The starting design is a nanobody set against thymidylate kinase from Gammaproteobacteria, an enzyme that phosphorylates dTMP. All structures and binding outcomes here come from computation, not measurement.

Target sequence: MSYARGRLITLEGGEGAGKTTQARFIAAWLRAQGREVVTTREPGGSPLAEAIRRLVLADWNEGVAPITELLLIFAARSAHLQATVLPALQRGCDVVCDRFVDASWAYQGAGRGVEAHKLAAIEQMVLGDLRPDLTLVFDIDPSVGLARAQGRGDTNRFEAETLAFMQRVRQAYLDRAASEPQRCVVIDASLPSDAVGERIQKILEQRL

Starting design: EVQLVESGGGLVQAGGSLRLSCVASGIDIEDQAMAWYRQPPGNERDWVATILIFGIFYADSVKGRFTVSRDNAKNTLYLQMNSLEPEDTATYYCWDFNAKIWGQGTLVTVSS

Predicted complex (target, then binder):
Amino acid sequence: MSYARGRLITLEGGEGAGKTTQARFIAAWLRAQGREVVTTREPGGSPLAEAIRRLVLADWNEGVAPITELLLIFAARSAHLQATVLPALQRGCDVVCDRFVDASWAYQGAGRGVEAHKLAAIEQMVLGDLRPDLTLVFDIDPSVGLARAQGRGDTNRFEAETLAFMQRVRQAYLDRAASEPQRCVVIDASLPSDAVGERIQKILEQRL
Amino acid sequence: EVQLVESGGGLVQAGGSLRLSCVASGIDIEDQAMAWYRQPPGNERDWVATILIFGIFYADSVKGRFTVSRDNAKNTLYLQMNSLEPEDTATYYCWDFNAKIWGQGTLVTVSS
Repeated sequence: MSYARGRLITLEGGEGAGKTTQARFIAAWLRAQGREVVTTREPGGSPLAEAIRRLVLADWNEGVAPITELLLIFAARSAHLQATVLPALQRGCDVVCDRFVDASWAYQGAGRGVEAHKLAAIEQMVLGDLRPDLTLVFDIDPSVGLARAQGRGDTNRFEAETLAFMQRVRQAYLDRAASEPQRCVVIDASLPSDAVGERIQKILEQRL
Repeated sequence: EVQLVESGGGLVQAGGSLRLSCVASGIDIEDQAMAWYRQPPGNERDWVATILIFGIFYADSVKGRFTVSRDNAKNTLYLQMNSLEPEDTATYYCWDFNAKIWGQGTLVTVSS
């Protein structure tokens, strides 16, 4: 008798990478394989986690320091794990999660400048031994995404500070994927959605 | 179907303020990278501001005067424009990076 635990599949990447469409595809593919699937997202994914999401993403006159942002995100992550993710995994349900711990390394770490040792410490505190079984890193050059937004190819007016932030986030995702090749797969998100979906299906067949 | 509808434009005197709204339907804006652009008369669209999940960025010309925010309950993106100058006269558009759509635009005219 096999007591198969559910699998944690995470989607990572910067804005404009098309993760929502592919999360739906992954969930549908897993269900077609006979799996029970929970789709979720971070920050959020439980009533308490959604309340914390609203707090961290709200517009505060005092601002939100990078360390404060990190603590709120990990509080939401802890609530999400307890209420949604861990119960699903324990009953053999697969979880497809739009952003997880890698996003904190990319955004709060590389993006906002929180030191790596602080991220490592709170990751150990909240996750313990839990790691995603598969992480799909949707990679796209932020300058290409910006050109699509402008529609006229005039990206020279883009604020250099914004692009620099996006590039730090992108590079952090790539660095994490390179350091954990057994868990992470980088996907070229600049391709058409159908081509991305076909690549994902091959990955799912190979790794799951 | 995904739609973005801008509103709140109008005629205002220099030094005045306006708040623009961009109401989204067919998507939940909480997870979206979104931006404001503007098209001055006779010119191309210029970037104004971008809001990411963990970052808000402004063009140099509007820093300190314009503020982007979201109201997730109303599924609405806002642009608060203060200390308006005649150079801010433009049609203002919101943009969603994931859905890759524009709204119809709302005209702001700043008189001297």

Residues are numbered sequentially along each chain, not by an antibody scheme. The binder's CDR1 reaches the target's R41 and R53, CDR2 lies among helices bearing L57, Y107 and F165, and CDR3 meets G16, L146 and R148. Framework residues also touch the target. Each design is compared with the template, meaning the best design so far.

If K to N at position 100 were made, would you expect a stronger or weaker binder?

Prediction: Much stronger. In CDR3, K100 presses against the target's R148, putting like charges together. Neutral N100 only grazes it, which probably relieves repulsion, and the binder's F97 gains contact with target E15, G16 and M166. This design becomes the template.

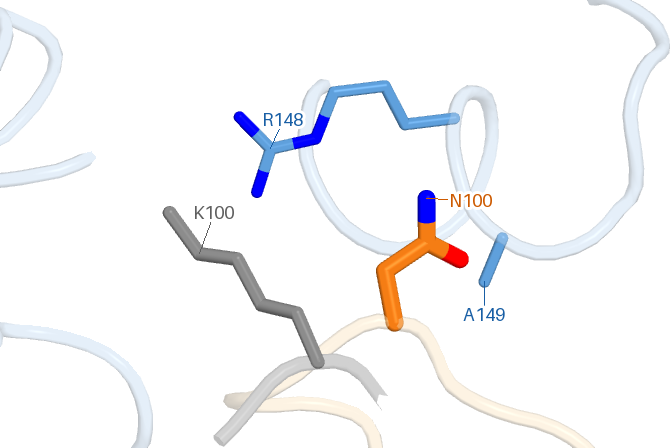
K to N at position 100 near target R148 and A149, with the old side chain gray, the new orange and target residues blue. Here and below, any dashes link polar atoms that lie close in one sampled model; a bond that most other predictions lack is treated as absent in the text.

Should I prioritize F to K at position 54 when choosing which binders to make?

Prediction: No; binding falls sharply. In CDR2, F54 nestles among the target's P43, L57, E69, I73 and Y107. With lysine, no reliable binding position emerges. This largely nonpolar pocket seems ill suited to a charged chain, even with E69 nearby.

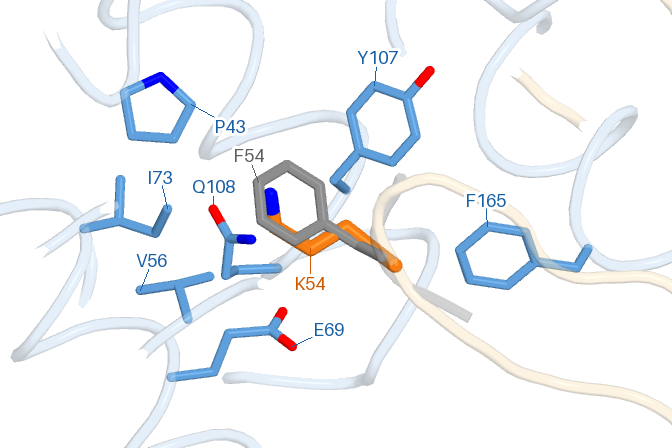
F to K at position 54, with target P43, E69, I73 and Y107.

Is the design with F to L at position 54 better, worse or the same as the template for binding?

Prediction: Much worse. Leucine still touches the target's L57, I73 and Y107, but loses P43 and E69, and the binder shifts. Being hydrophobic is apparently not enough: the pocket seems to need the reach of the flat ring.

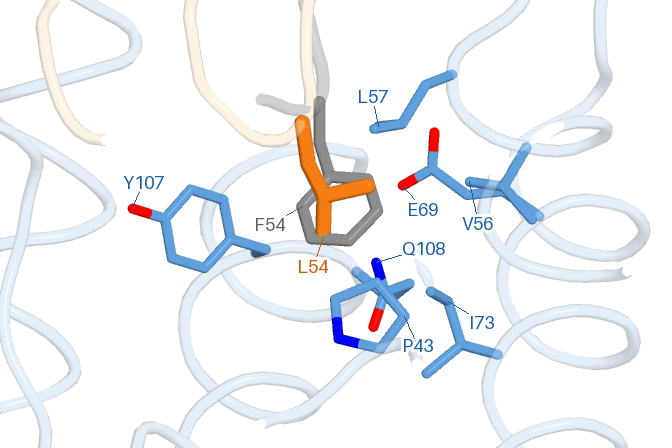
F to L at position 54, with target P43, L57, E69, I73 and Y107.

After F to L at position 57, does the binder attach better than before?

Prediction: No, it attaches far less well. F57, also in CDR2, lies across the target's E161, T162 and F165. Leucine retains only T162, suggesting that a broad aromatic face is needed to cover this stretch of helix.

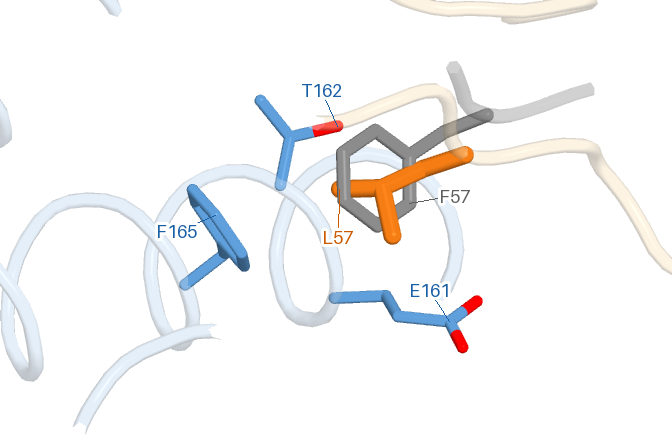
F to L at position 57, with target E161, T162 and F165.

With D to S at position 31 and I to S at position 53, which word fits the binding: stronger or weaker?

Prediction: Weaker, by a wide margin. In the template, CDR1's D31 forms a salt bridge with target R53, while CDR2's I53 rests on target L57 and Y107 and hydrogen-bonds to E15 through its backbone. The serines remove both charge and nonpolar bulk, and the complex cannot be placed with confidence. Either replacement could be responsible.

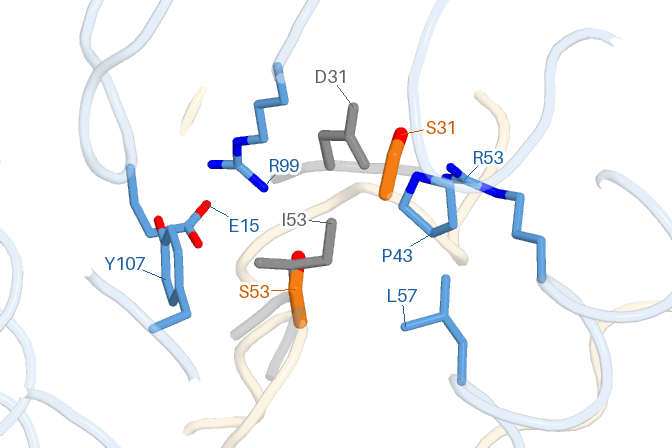
D to S at position 31 and I to S at position 53, with target E15, R53, L57 and Y107.

Does F to R at position 54 leave binding better or worse than the template's?

Prediction: Much worse. As with lysine, the fit of F54 against the target's P43, L57, I73 and Y107 gives way to an uncertain placement. Arginine has a flat end, but burying its charge is probably too costly.

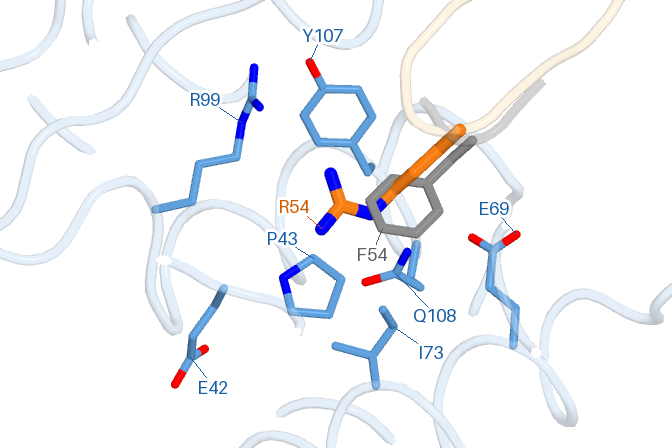
F to R at position 54, with target P43, E69, I73 and Y107.

Would A to M at position 33 make a stronger or weaker binder?

Prediction: Neither; comparable to before. A33 in CDR1 touches target E15, and methionine extends to F158 and M166 as well. However, the binder's F97 loses M166 and its I53 loses the hydrogen bond to E15, so gains and losses may cancel. The template keeps alanine.

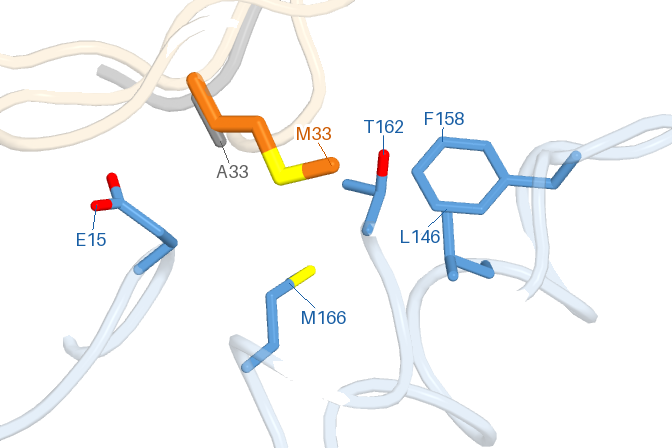
A to M at position 33, with target E15, F158 and M166.

Should I prioritize F to Q at position 57?

Prediction: No; binding falls. Glutamine gives up the ring's contacts with target E161, T162 and F165 and merely brushes F158. Like leucine, it appears unable to stand in for an aromatic surface.

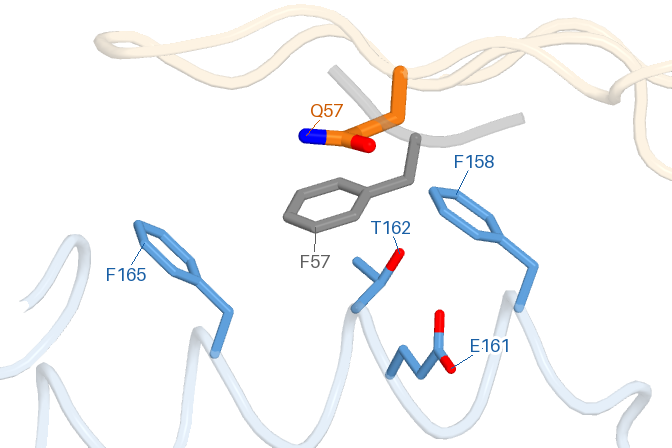
F to Q at position 57, with target F158, E161, T162 and F165.

Is the design with E to D at position 30 and F to Y at position 97 better, worse or the same for binding?

Prediction: Better. In CDR1, the shorter D30 keeps the salt bridges to target R41 and R53 and no longer sits close to the negative target E50. In CDR3, Y97 keeps target G145 and M166, leaves E15, G16 and L146, and gains packing and a hydrogen bond at P142, through that residue's backbone. Either change could help, and both enter the template.

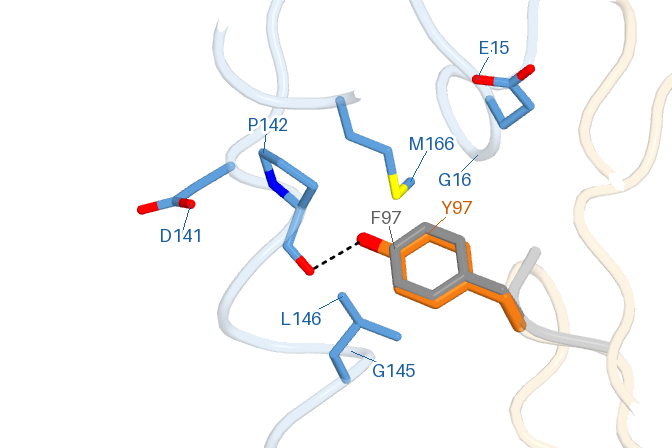
F to Y at position 97, with target P142, G145, L146 and M166.

After D to G at position 30, does the binder attach better?

Prediction: No, it attaches less well. Glycine hydrogen-bonds to target R53 through its backbone, but the salt bridges from D30 to R41 and R53 vanish. The binder's D31 picks up R53, apparently without making up for the missing acid.

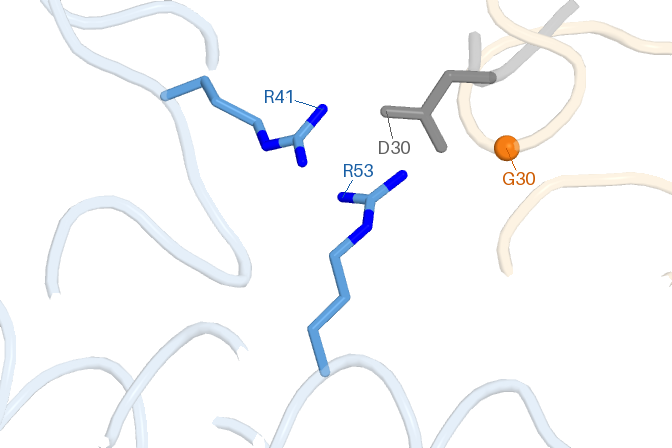
D to G at position 30, with target R41 and R53.

For I to R at position 56, which word fits the binding: stronger or weaker?

Prediction: Stronger. I56 in CDR2 scarcely reaches the target's D59. Arginine lies against it, forms a salt bridge with it and hydrogen-bonds to the backbone of target L57. These polar contacts seem to outweigh the hydrogen bonds lost by the binder's I53 and Y97. R56 joins the template.

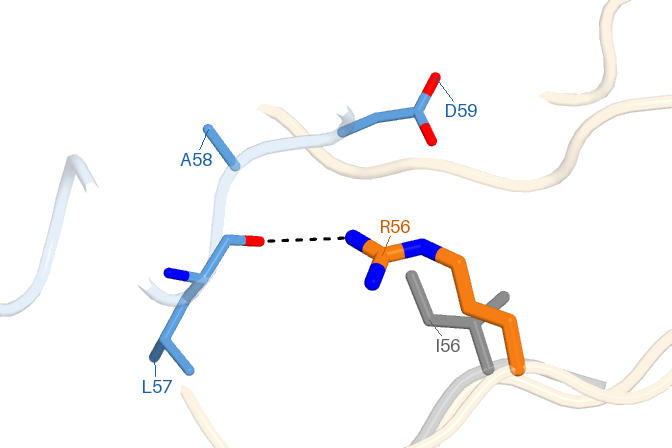
I to R at position 56, with target L57, A58 and D59.

Does G to A at position 55 leave binding better or worse?

Prediction: Neither; about equal. G55 in CDR2 has no lasting contact, whereas alanine meets target F165. The binder's R56 and K63 lose their salt bridges to target D59 and E161, perhaps offsetting that gain. Glycine stays.

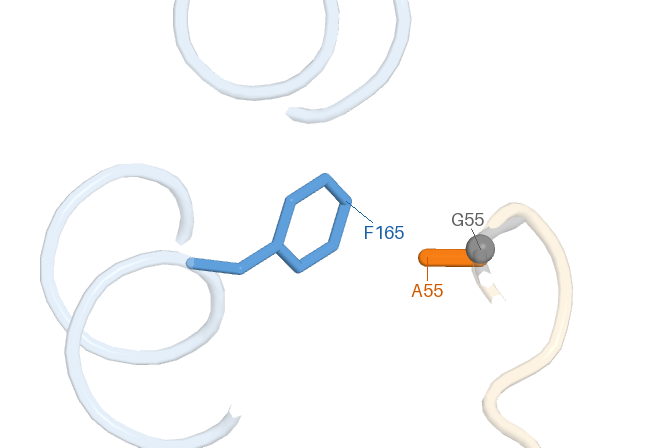
G to A at position 55, with target F165.

If F to L at position 54 were made in the present template, would the binder be stronger or weaker?

Prediction: Much weaker. Leucine now holds target L57 and E69 but misses P43, I73 and Y107. In both settings it covers only part of the pocket that phenylalanine spans.

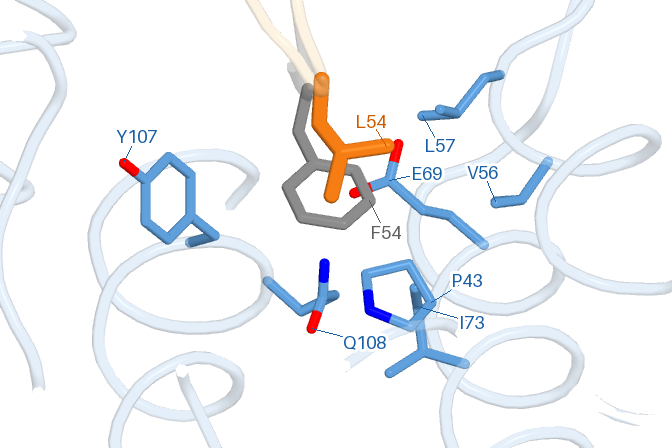
F to L at position 54, with target P43, L57, E69, I73 and Y107.

Should I prioritize I to L at position 53 together with N to D at position 98?

Prediction: No particular reason; binding is about unchanged. L53 keeps isoleucine's contacts with target L57 and R99 but loses Y107. In CDR3, D98 rests on target G16 as asparagine does, adding a hydrogen bond to its backbone. Both may be mild, or their effects may cancel; neither is carried forward.

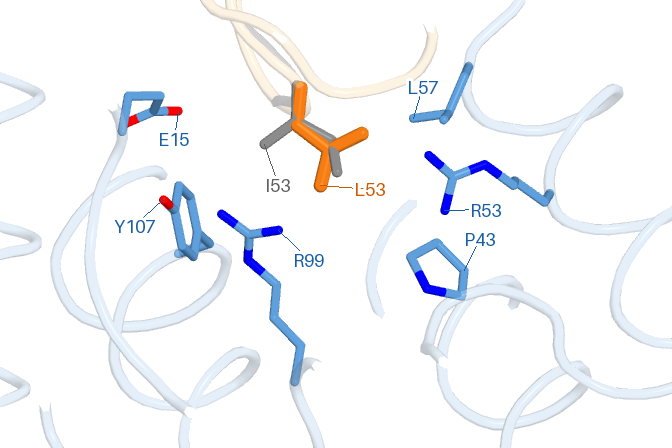
I to L at position 53, with target L57, R99 and Y107.

Is the design with R to L at position 56 and F to L at position 57 better, worse or the same for binding?

Prediction: Much worse. The binder's L56 touches target D59 but cannot make arginine's salt bridge or hydrogen bond, and position 57 again loses target E161 and F165. Leucine at 57 already causes a large predicted drop alone, so the share due to position 56 is unclear.

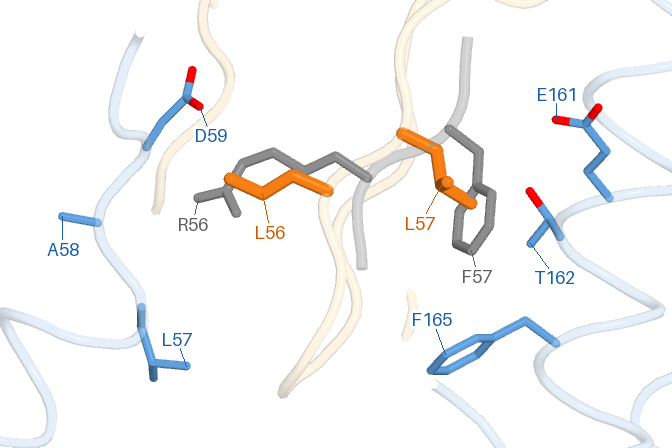
R to L at position 56 and F to L at position 57, with target D59, E161, T162 and F165.

After I to V at position 53 and F to Y at position 54, does the binder attach better?

Prediction: No, it attaches far less well. The shorter V53 only skims target L57 and R99 and leaves Y107. Y54 keeps target E69, I73 and Y107 but loses P43 and L57. Reduced bulk, a poorly accommodated hydroxyl or both could be responsible.

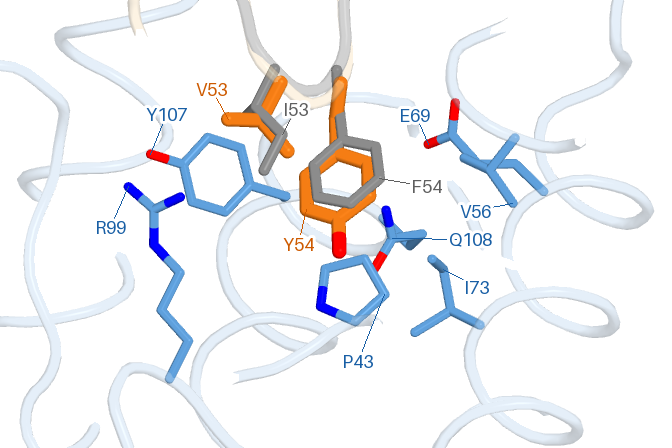
I to V at position 53 and F to Y at position 54, with target P43, I73, R99 and Y107.

With L to K at position 52 and F to N at position 54, is binding stronger or weaker?

Prediction: Much weaker. In the template, CDR2's L52 leans on target E15 and F165 while F54 fills its pocket. With both made polar, no dependable arrangement is found. Lost nonpolar packing is a likely cause, though the two effects cannot be separated.

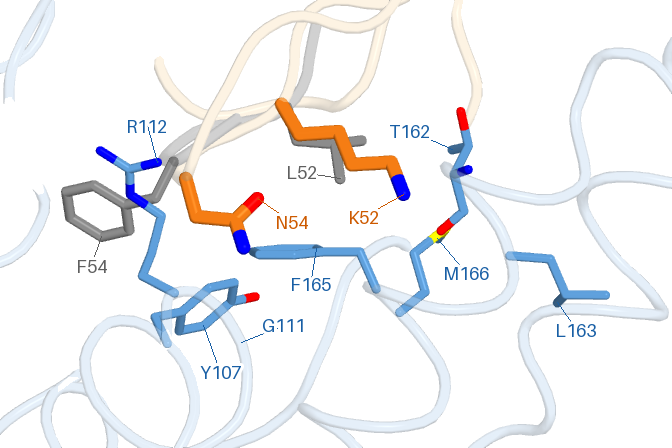
L to K at position 52 and F to N at position 54, overlaid on the template's pose, with target Y107, F165 and M166.

The best design overall carries E to D at position 30, I to R at position 56, F to Y at position 97 and K to N at position 100. It is predicted to bind far better than the start, with a confidently modelled interface.

Final design: EVQLVESGGGLVQAGGSLRLSCVASGIDIDDQAMAWYRQPPGNERDWVATILIFGRFYADSVKGRFTVSRDNAKNTLYLQMNSLEPEDTATYYCWDYNANIWGQGTLVTVSS

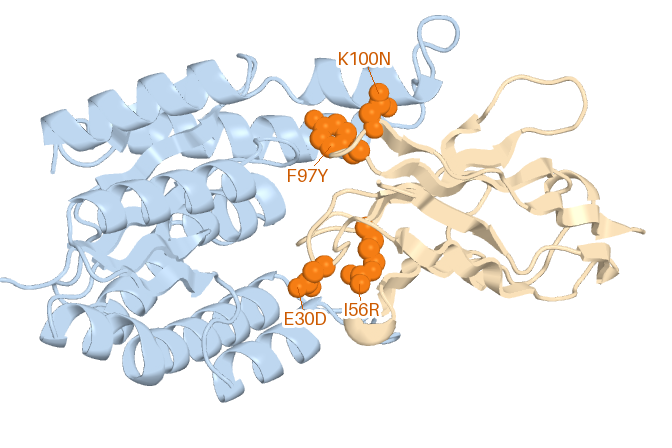
The final complex, with the target pale blue, the binder pale orange and side chains that differ from the start as orange spheres.

Against this target, the predictions favor an aromatic core in CDR2: F54 in the pocket lined by target P43, L57, I73 and Y107, and F57 across target E161, T162 and F165. Beside it, the best design keeps nonpolar L52 and I53, though these are only varied alongside other replacements.

Around that core, the predictions favor matching the target's charges, with an acid at binder position 30 for target R41 and R53, arginine at 56 for target D59, and neutral asparagine at 100 beside target R148. Tyrosine at 97 is compatible, but its own contribution is unresolved. Extra bulk at 33 or 55 brings no predicted gain. The changes to avoid are charged or smaller side chains at 54, losing the ring at 57, removing the acid at 30, and placing lysine against the target's R148.